Q: How can a helical minibinder grip a loop-rich patch of flavodoxin, where aromatic rings that favor burial sit among acidic and polar groups that favor water?

The target is: MAKVGIFYGSTTGVTEDIAHKIAEKIDGAEIFNIDGNEDKLEDFDVLLLGTSTWGFGDLQDDWAAVVDDLASKDLSGKKVGYFGSGDQGTFSDTFMDGIAIIDEEIQKTGATIIGKTSTEGYEFNESRAVKNNEFLGLALDEVNQSELTDERIDVWVEQIKKEF

The starting binder, of 70 residues, is: NLEEDKQALVAEFKRLVEEKRPAAELRALLAKVDAYGRRYAFLSEEARYQSIQLRESVLFYIGKAERREQ

Here is the predicted structure of the unmutated complex.
């Protein structure tokens, strides 16, 4: 049974609330704010990393404090999934870019990325988190599509459990 | 209307950030965002949340500008 750790960075609490909703669907998952807990990343088999994207593609402050050290972690044999929140209408050129910033460092650790999702049903212009017409992880929009959040979480969690 | 006012604020916000304008100009924008919230946030939970998120984004870049100015 895979040991699951959920690590979030959240300024307004939106991403923290999402992290708790995800944890409720994964028995035994542990939740941490990434700030002050980056030393725990290597303790888990599956890492679910959550962030919001600020405005024009800047990384959330809790993650920004640790992102430069992420590449030094050895996550070989571990699986990483991403989740995030944003506003695709207001900041349509940088939707979910925070995930991509984190992924650039995680790619250097030996981890395997899981939990990519379809871009169908979204309306944004550009995202660094889109590769080959897929998001690098779960993309949520509590501003414009809040009614879809619970279903998107449910579907994603069932998907990634198969990839553990 | 709500959408037109929002897009105008976002366009100004984007310009101020891209040009690395002083924190004082971003604080002037913050006042406009607060006025936008007073005008529209009561219309729905979505409008309220959008107003809050826009305000917090402006505050984030005010902090960056202040650090740059030190």

A: Its variants offer a way to find out, each compared with the baseline, meaning the best design so far. All structures and binding changes here are computed predictions, not observations.

Q: What does F60M do in the binder's helix 3?

A: The model cannot place the starting binder reliably, so F60 has no known contacts. The variant comes out about as likely to bind, and the baseline stays. M60 lies against target D58, with no evident benefit.

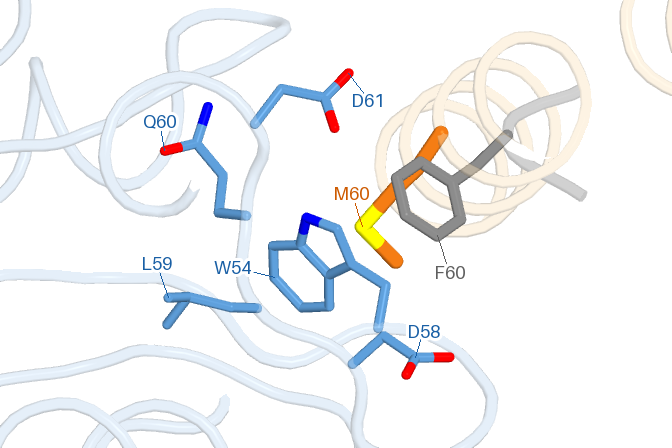
F60M is shown near target W54, D58 and D61, with the old side chain gray, the new one orange and target residues blue. Dashes in these pictures mark polar contacts in a single prediction; a bond that most other predictions lack is treated as absent in the text.

Q: And K14R, in helix 1?

A: The partners of K14 are equally uncertain. The predicted chance of binding is essentially unchanged, so lysine stays. R14 touches target F56 and forms a salt bridge with target D93, so plausible contacts alone need not improve a design.

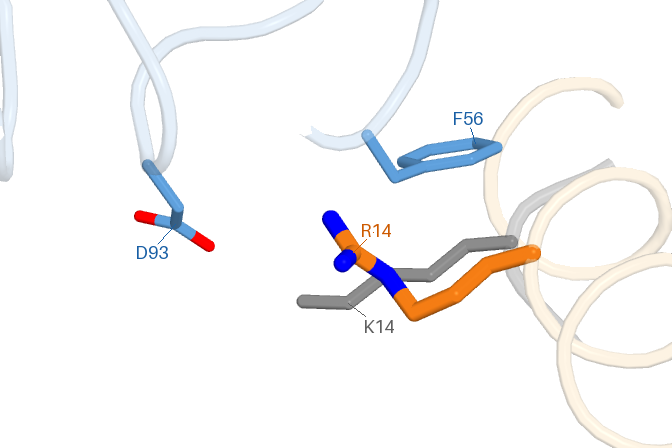
K14R is shown with target F56 and D93.

Q: What about Y49N, in helix 3?

A: Y49 has no reliable contacts either. By the model, this variant is more likely to bind, and it becomes the baseline. N49 hydrogen-bonds to the backbone of target E142 and rests against V143. A short amide probably suits this loop better than a bulky ring.

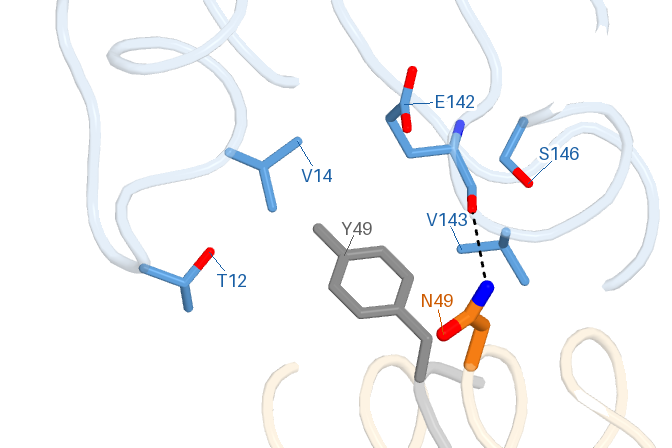
Y49N is shown with target E142, V143 and S146.

Q: How does S57Y fare, further along that helix?

A: S57 sits against target F91. With tyrosine, the design is predicted to be less likely to bind. It no longer has a dependable placement, perhaps because the ring cannot fit where serine does.

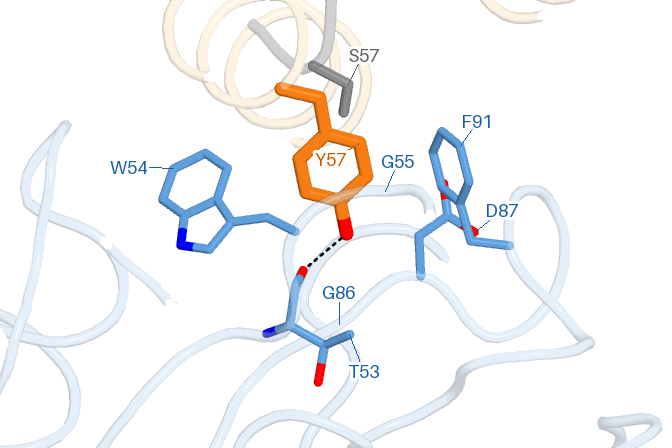
S57Y is shown among target W54, G55, D87 and F91.

Q: What happens with Q50F, also in helix 3?

A: Q50 touches target V143 and hydrogen-bonds to N144. The model rates the variant less likely to bind. F50 meets target T90 instead, and binder V10, N49 and E56 gain contacts with target T90, E142 and T11, respectively. Meanwhile, binder S57 leaves target F91, and binder Y61 loses target G55 and its hydrogen bond to the W54 backbone. Replacing the amide seems to shift the whole interface.

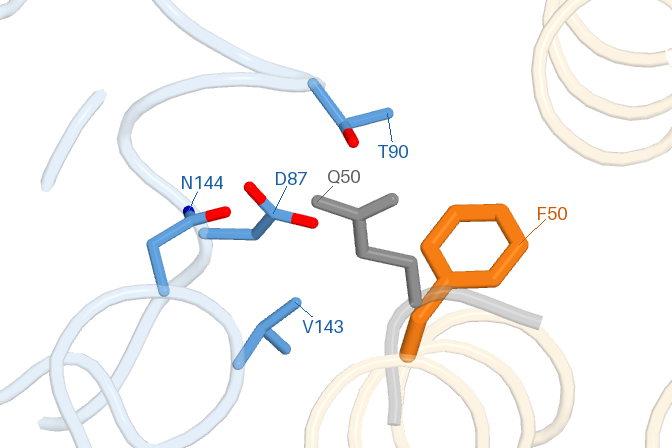
Q50F is shown with target T90, V143 and N144.

Q: And K6L, in helix 1?

A: K6 only grazes target T90. Binding becomes less likely in the model, which finds no convincing arrangement for the pair. So faint an original contact does not explain the result.

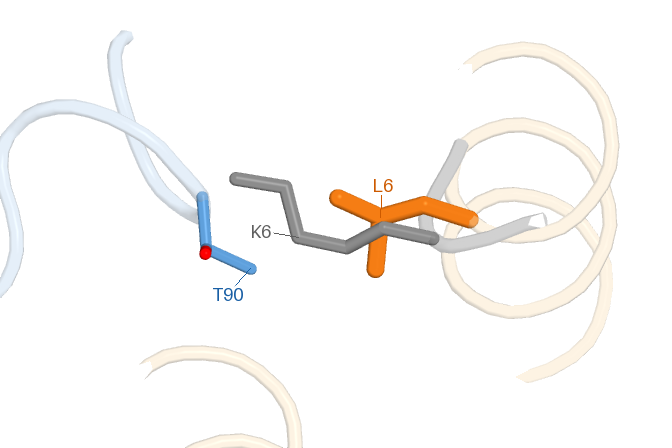
K6L is shown beside target T90.

Q: What does L54W do in helix 3?

A: L54 just brushes target T90 and F91. This variant is less likely to bind, by the model. The new tryptophan lies against target T90 and hydrogen-bonds to it, while binder Y61 loses its bond to the backbone of target W54. The added bulk may disturb how the helix sits.

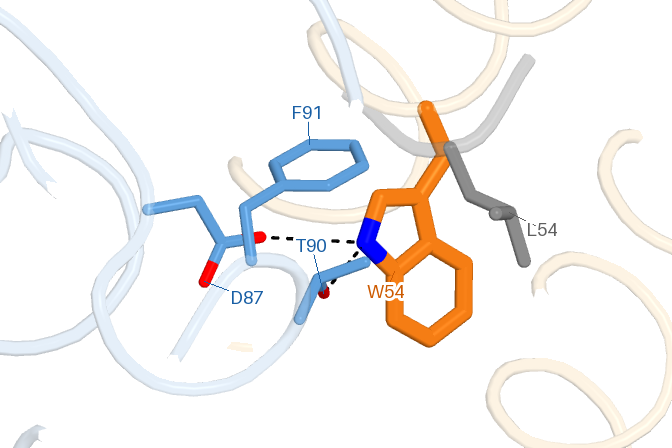
Binder L54W is shown with target D87, T90 and F91.

Q: What about F13L, in helix 1?

A: F13 lies against target F56 and F91. The model makes this variant far more likely to bind, and F13L joins Y49N in the baseline. L13 keeps both partners, although binder V17 loses target F56 and binder Y61 loses its bond to the target W54 backbone. Leucine may fit these rings more comfortably, but the contacts alone do not explain so large a gain.

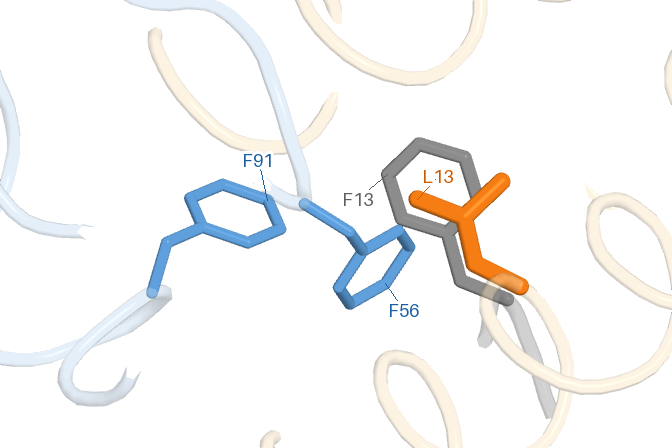
F13L is shown with target F56 and F91.

Q: How does F60I compare with that baseline?

A: F60, in helix 3, now rests on target W54 and D58. Isoleucine leaves the design far less likely to bind, according to the model. I60 keeps only W54. Binder Q53 gains contact with target W54, binder K64 packs against target D58, and binder S57 bonds to the target G55 backbone. However, binder L13 loses target F91, binder Y61 loses target G55, and binder Q50 loses its bond to target N144. A branched side chain probably cannot supply the ring's broad surface, so the binder settles differently.

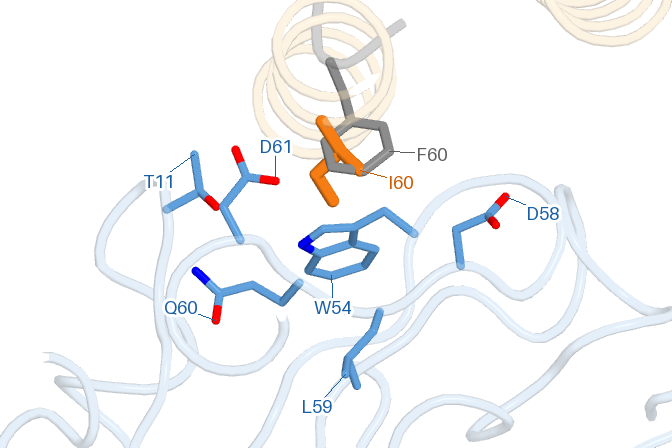
F60I is shown with target T11, W54 and D58.

Q: And V10S, in helix 1?

A: V10 presses against target F56. The prediction is that binding becomes far less likely. S10 only skims target F56, T90 and F91, and binder L13 loses F91. Small, polar serine probably leaves this aromatic patch poorly covered.

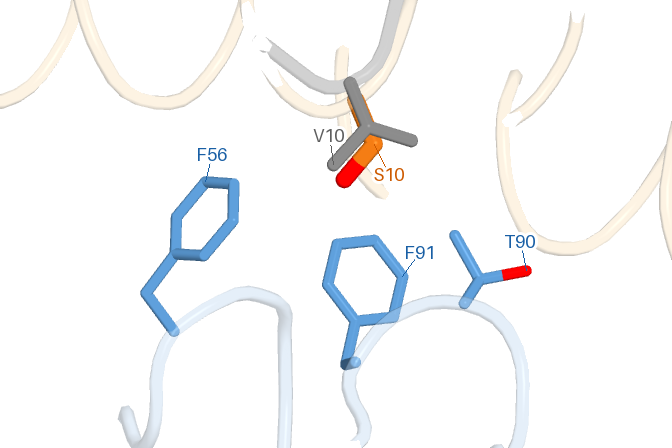
V10S is shown with target F56, T90 and F91.

Q: What does K6F do, a turn earlier?

A: K6 still has only a glancing contact with target T90. By the model, the variant is less likely to bind. F6 and binder V10 both settle against T90, but binder Q50 loses target V143 and its hydrogen bond to N144. Closer packing here may pull the binder away from that loop.

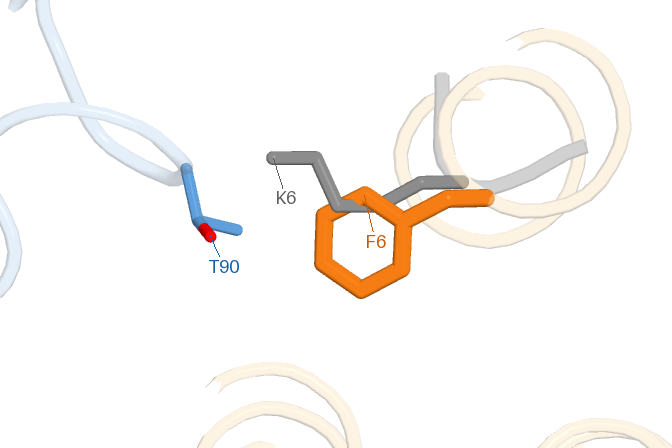
K6F is shown beside target T90.

Q: And K6L, now with F13L present?

A: K6 starts from that same light touch on target T90, and leucine again makes binding less likely in the model. L6 also just grazes T90, so the contacts offer no explanation. Every replacement here removes a positive charge, which may matter near an acidic target.

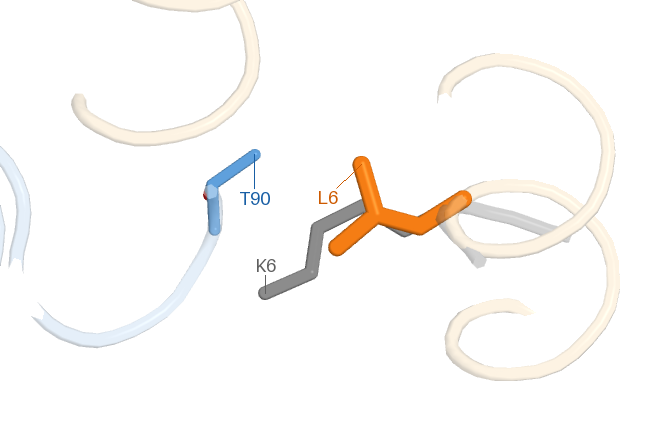
K6L is shown with target T90.

Q: What happens with Y61H, in helix 3?

A: Y61 contacts target G55, F56 and D58, and hydrogen-bonds to D58 and the F56 backbone. With histidine, the design is computed to be far less likely to bind. Its position on the target becomes uncertain. The shorter side chain probably cannot reproduce tyrosine's combination of ring packing and hydroxyl reach.

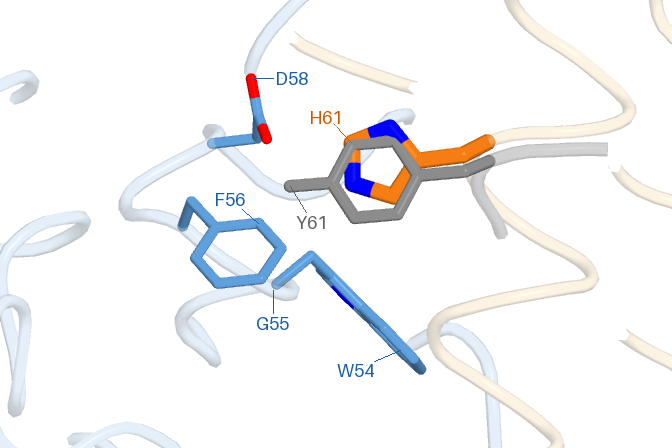
Y61H is shown with target W54, G55, F56 and D58.

Q: How does E46V fare, near the start of helix 3?

A: E46 hardly reaches target V143 and N144. The model finds the variant more likely to bind, so E46V enters the baseline. V46 sits against N144. A compact side chain may fit this loop better, and removing a negative charge near target E142 may also help.

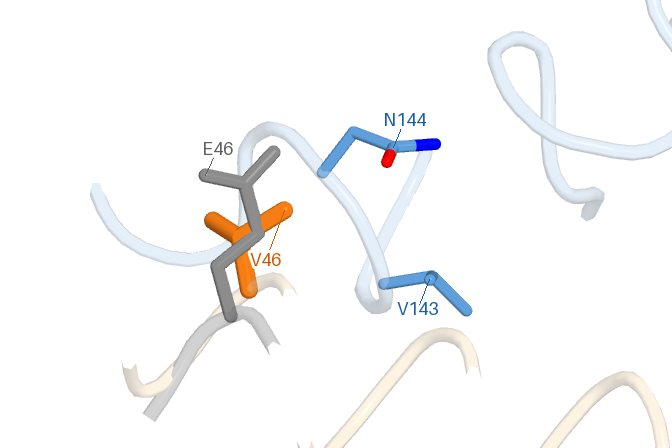
E46V is shown with target V143 and N144.

Q: And E56D, midway along that helix?

A: E56 touches target T12 and W54. Binding is about as likely as before, by the model, so glutamate stays. D56 keeps the charge and the W54 contact, suggesting that reaching T12 matters little.

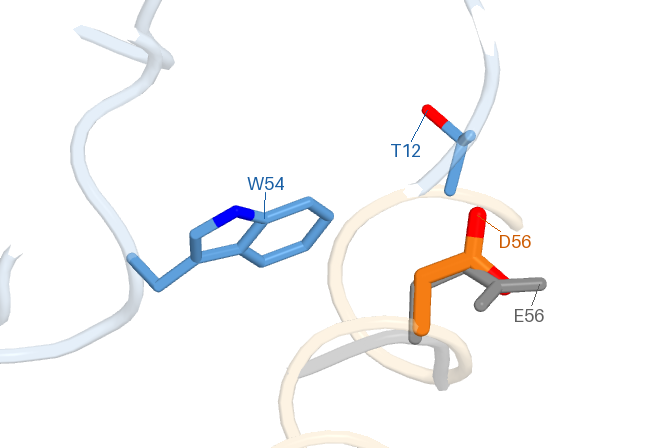
E56D is shown with target T12 and W54.

Q: What about K64I, toward the end of helix 3?

A: K64 forms a salt bridge with target D58. The variant is predicted to be far less likely to bind. I64 finds no lasting target contact, binder R67 loses its salt bridge with target D61, and binder L13 loses target F91. The charge pair probably anchors this end of the helix and steadies the wider interface.

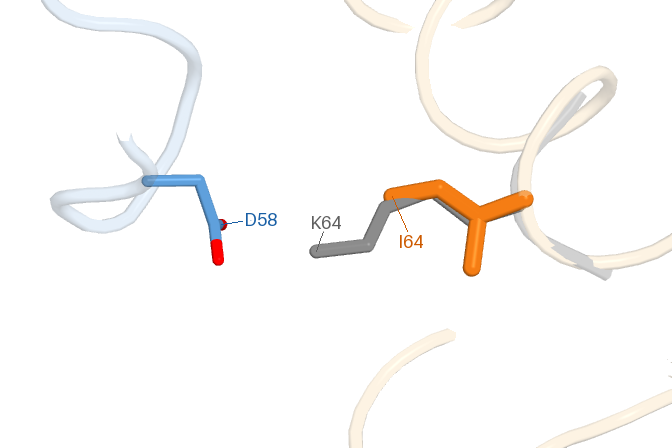
K64I is shown beside target D58.

Q: Which design ranks best overall?

A: It is Y49N+F13L+E46V, which the model places confidently and rates far more likely to bind than the start.

Its sequence is: NLEEDKQALVAELKRLVEEKRPAAELRALLAKVDAYGRRYAFLSEVARNQSIQLRESVLFYIGKAERREQ

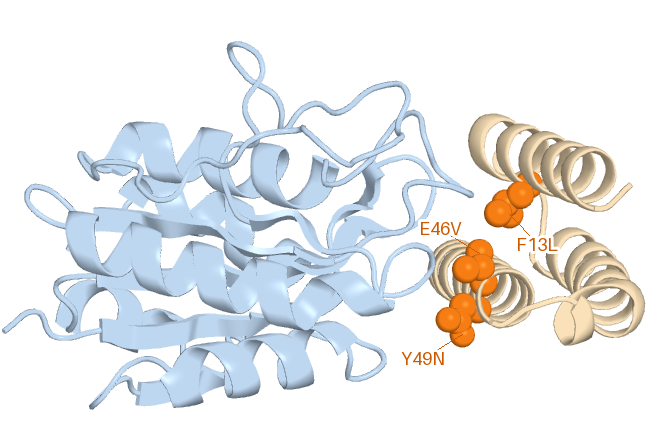
The whole complex is shown with flavodoxin pale blue, the binder pale orange and the side chains changed by Y49N+F13L+E46V as orange spheres.

Q: So what does this target want from a binder?

A: The predictions favor moderately sized aliphatic side chains on helix 1, with V10 against target F56 and L13 against F56 and F91. On helix 3, they favor tyrosine at 61 for packing and hydrogen bonds around target F56 and D58, and a small residue at 57 facing F91. Phenylalanine at 60 covers target W54 and D58. Methionine is comparable there, though only examined in the starting design.

Along the target's E142 to N144 loop, the preference is for compact V46 and the amides N49 and Q50. Positive K64 and R67 pair with target D58 and D61, and lysine is also preferred at binder position 6.

The predictions argue against large aromatics at binder positions 13, 49, 50, 54 and 57, serine at 10, isoleucine at 60, histidine at 61, and hydrophobic replacements for K6 or K64. They favor side chains sized to fit the target's rings, with hydrogen bonds and complementary charges around them.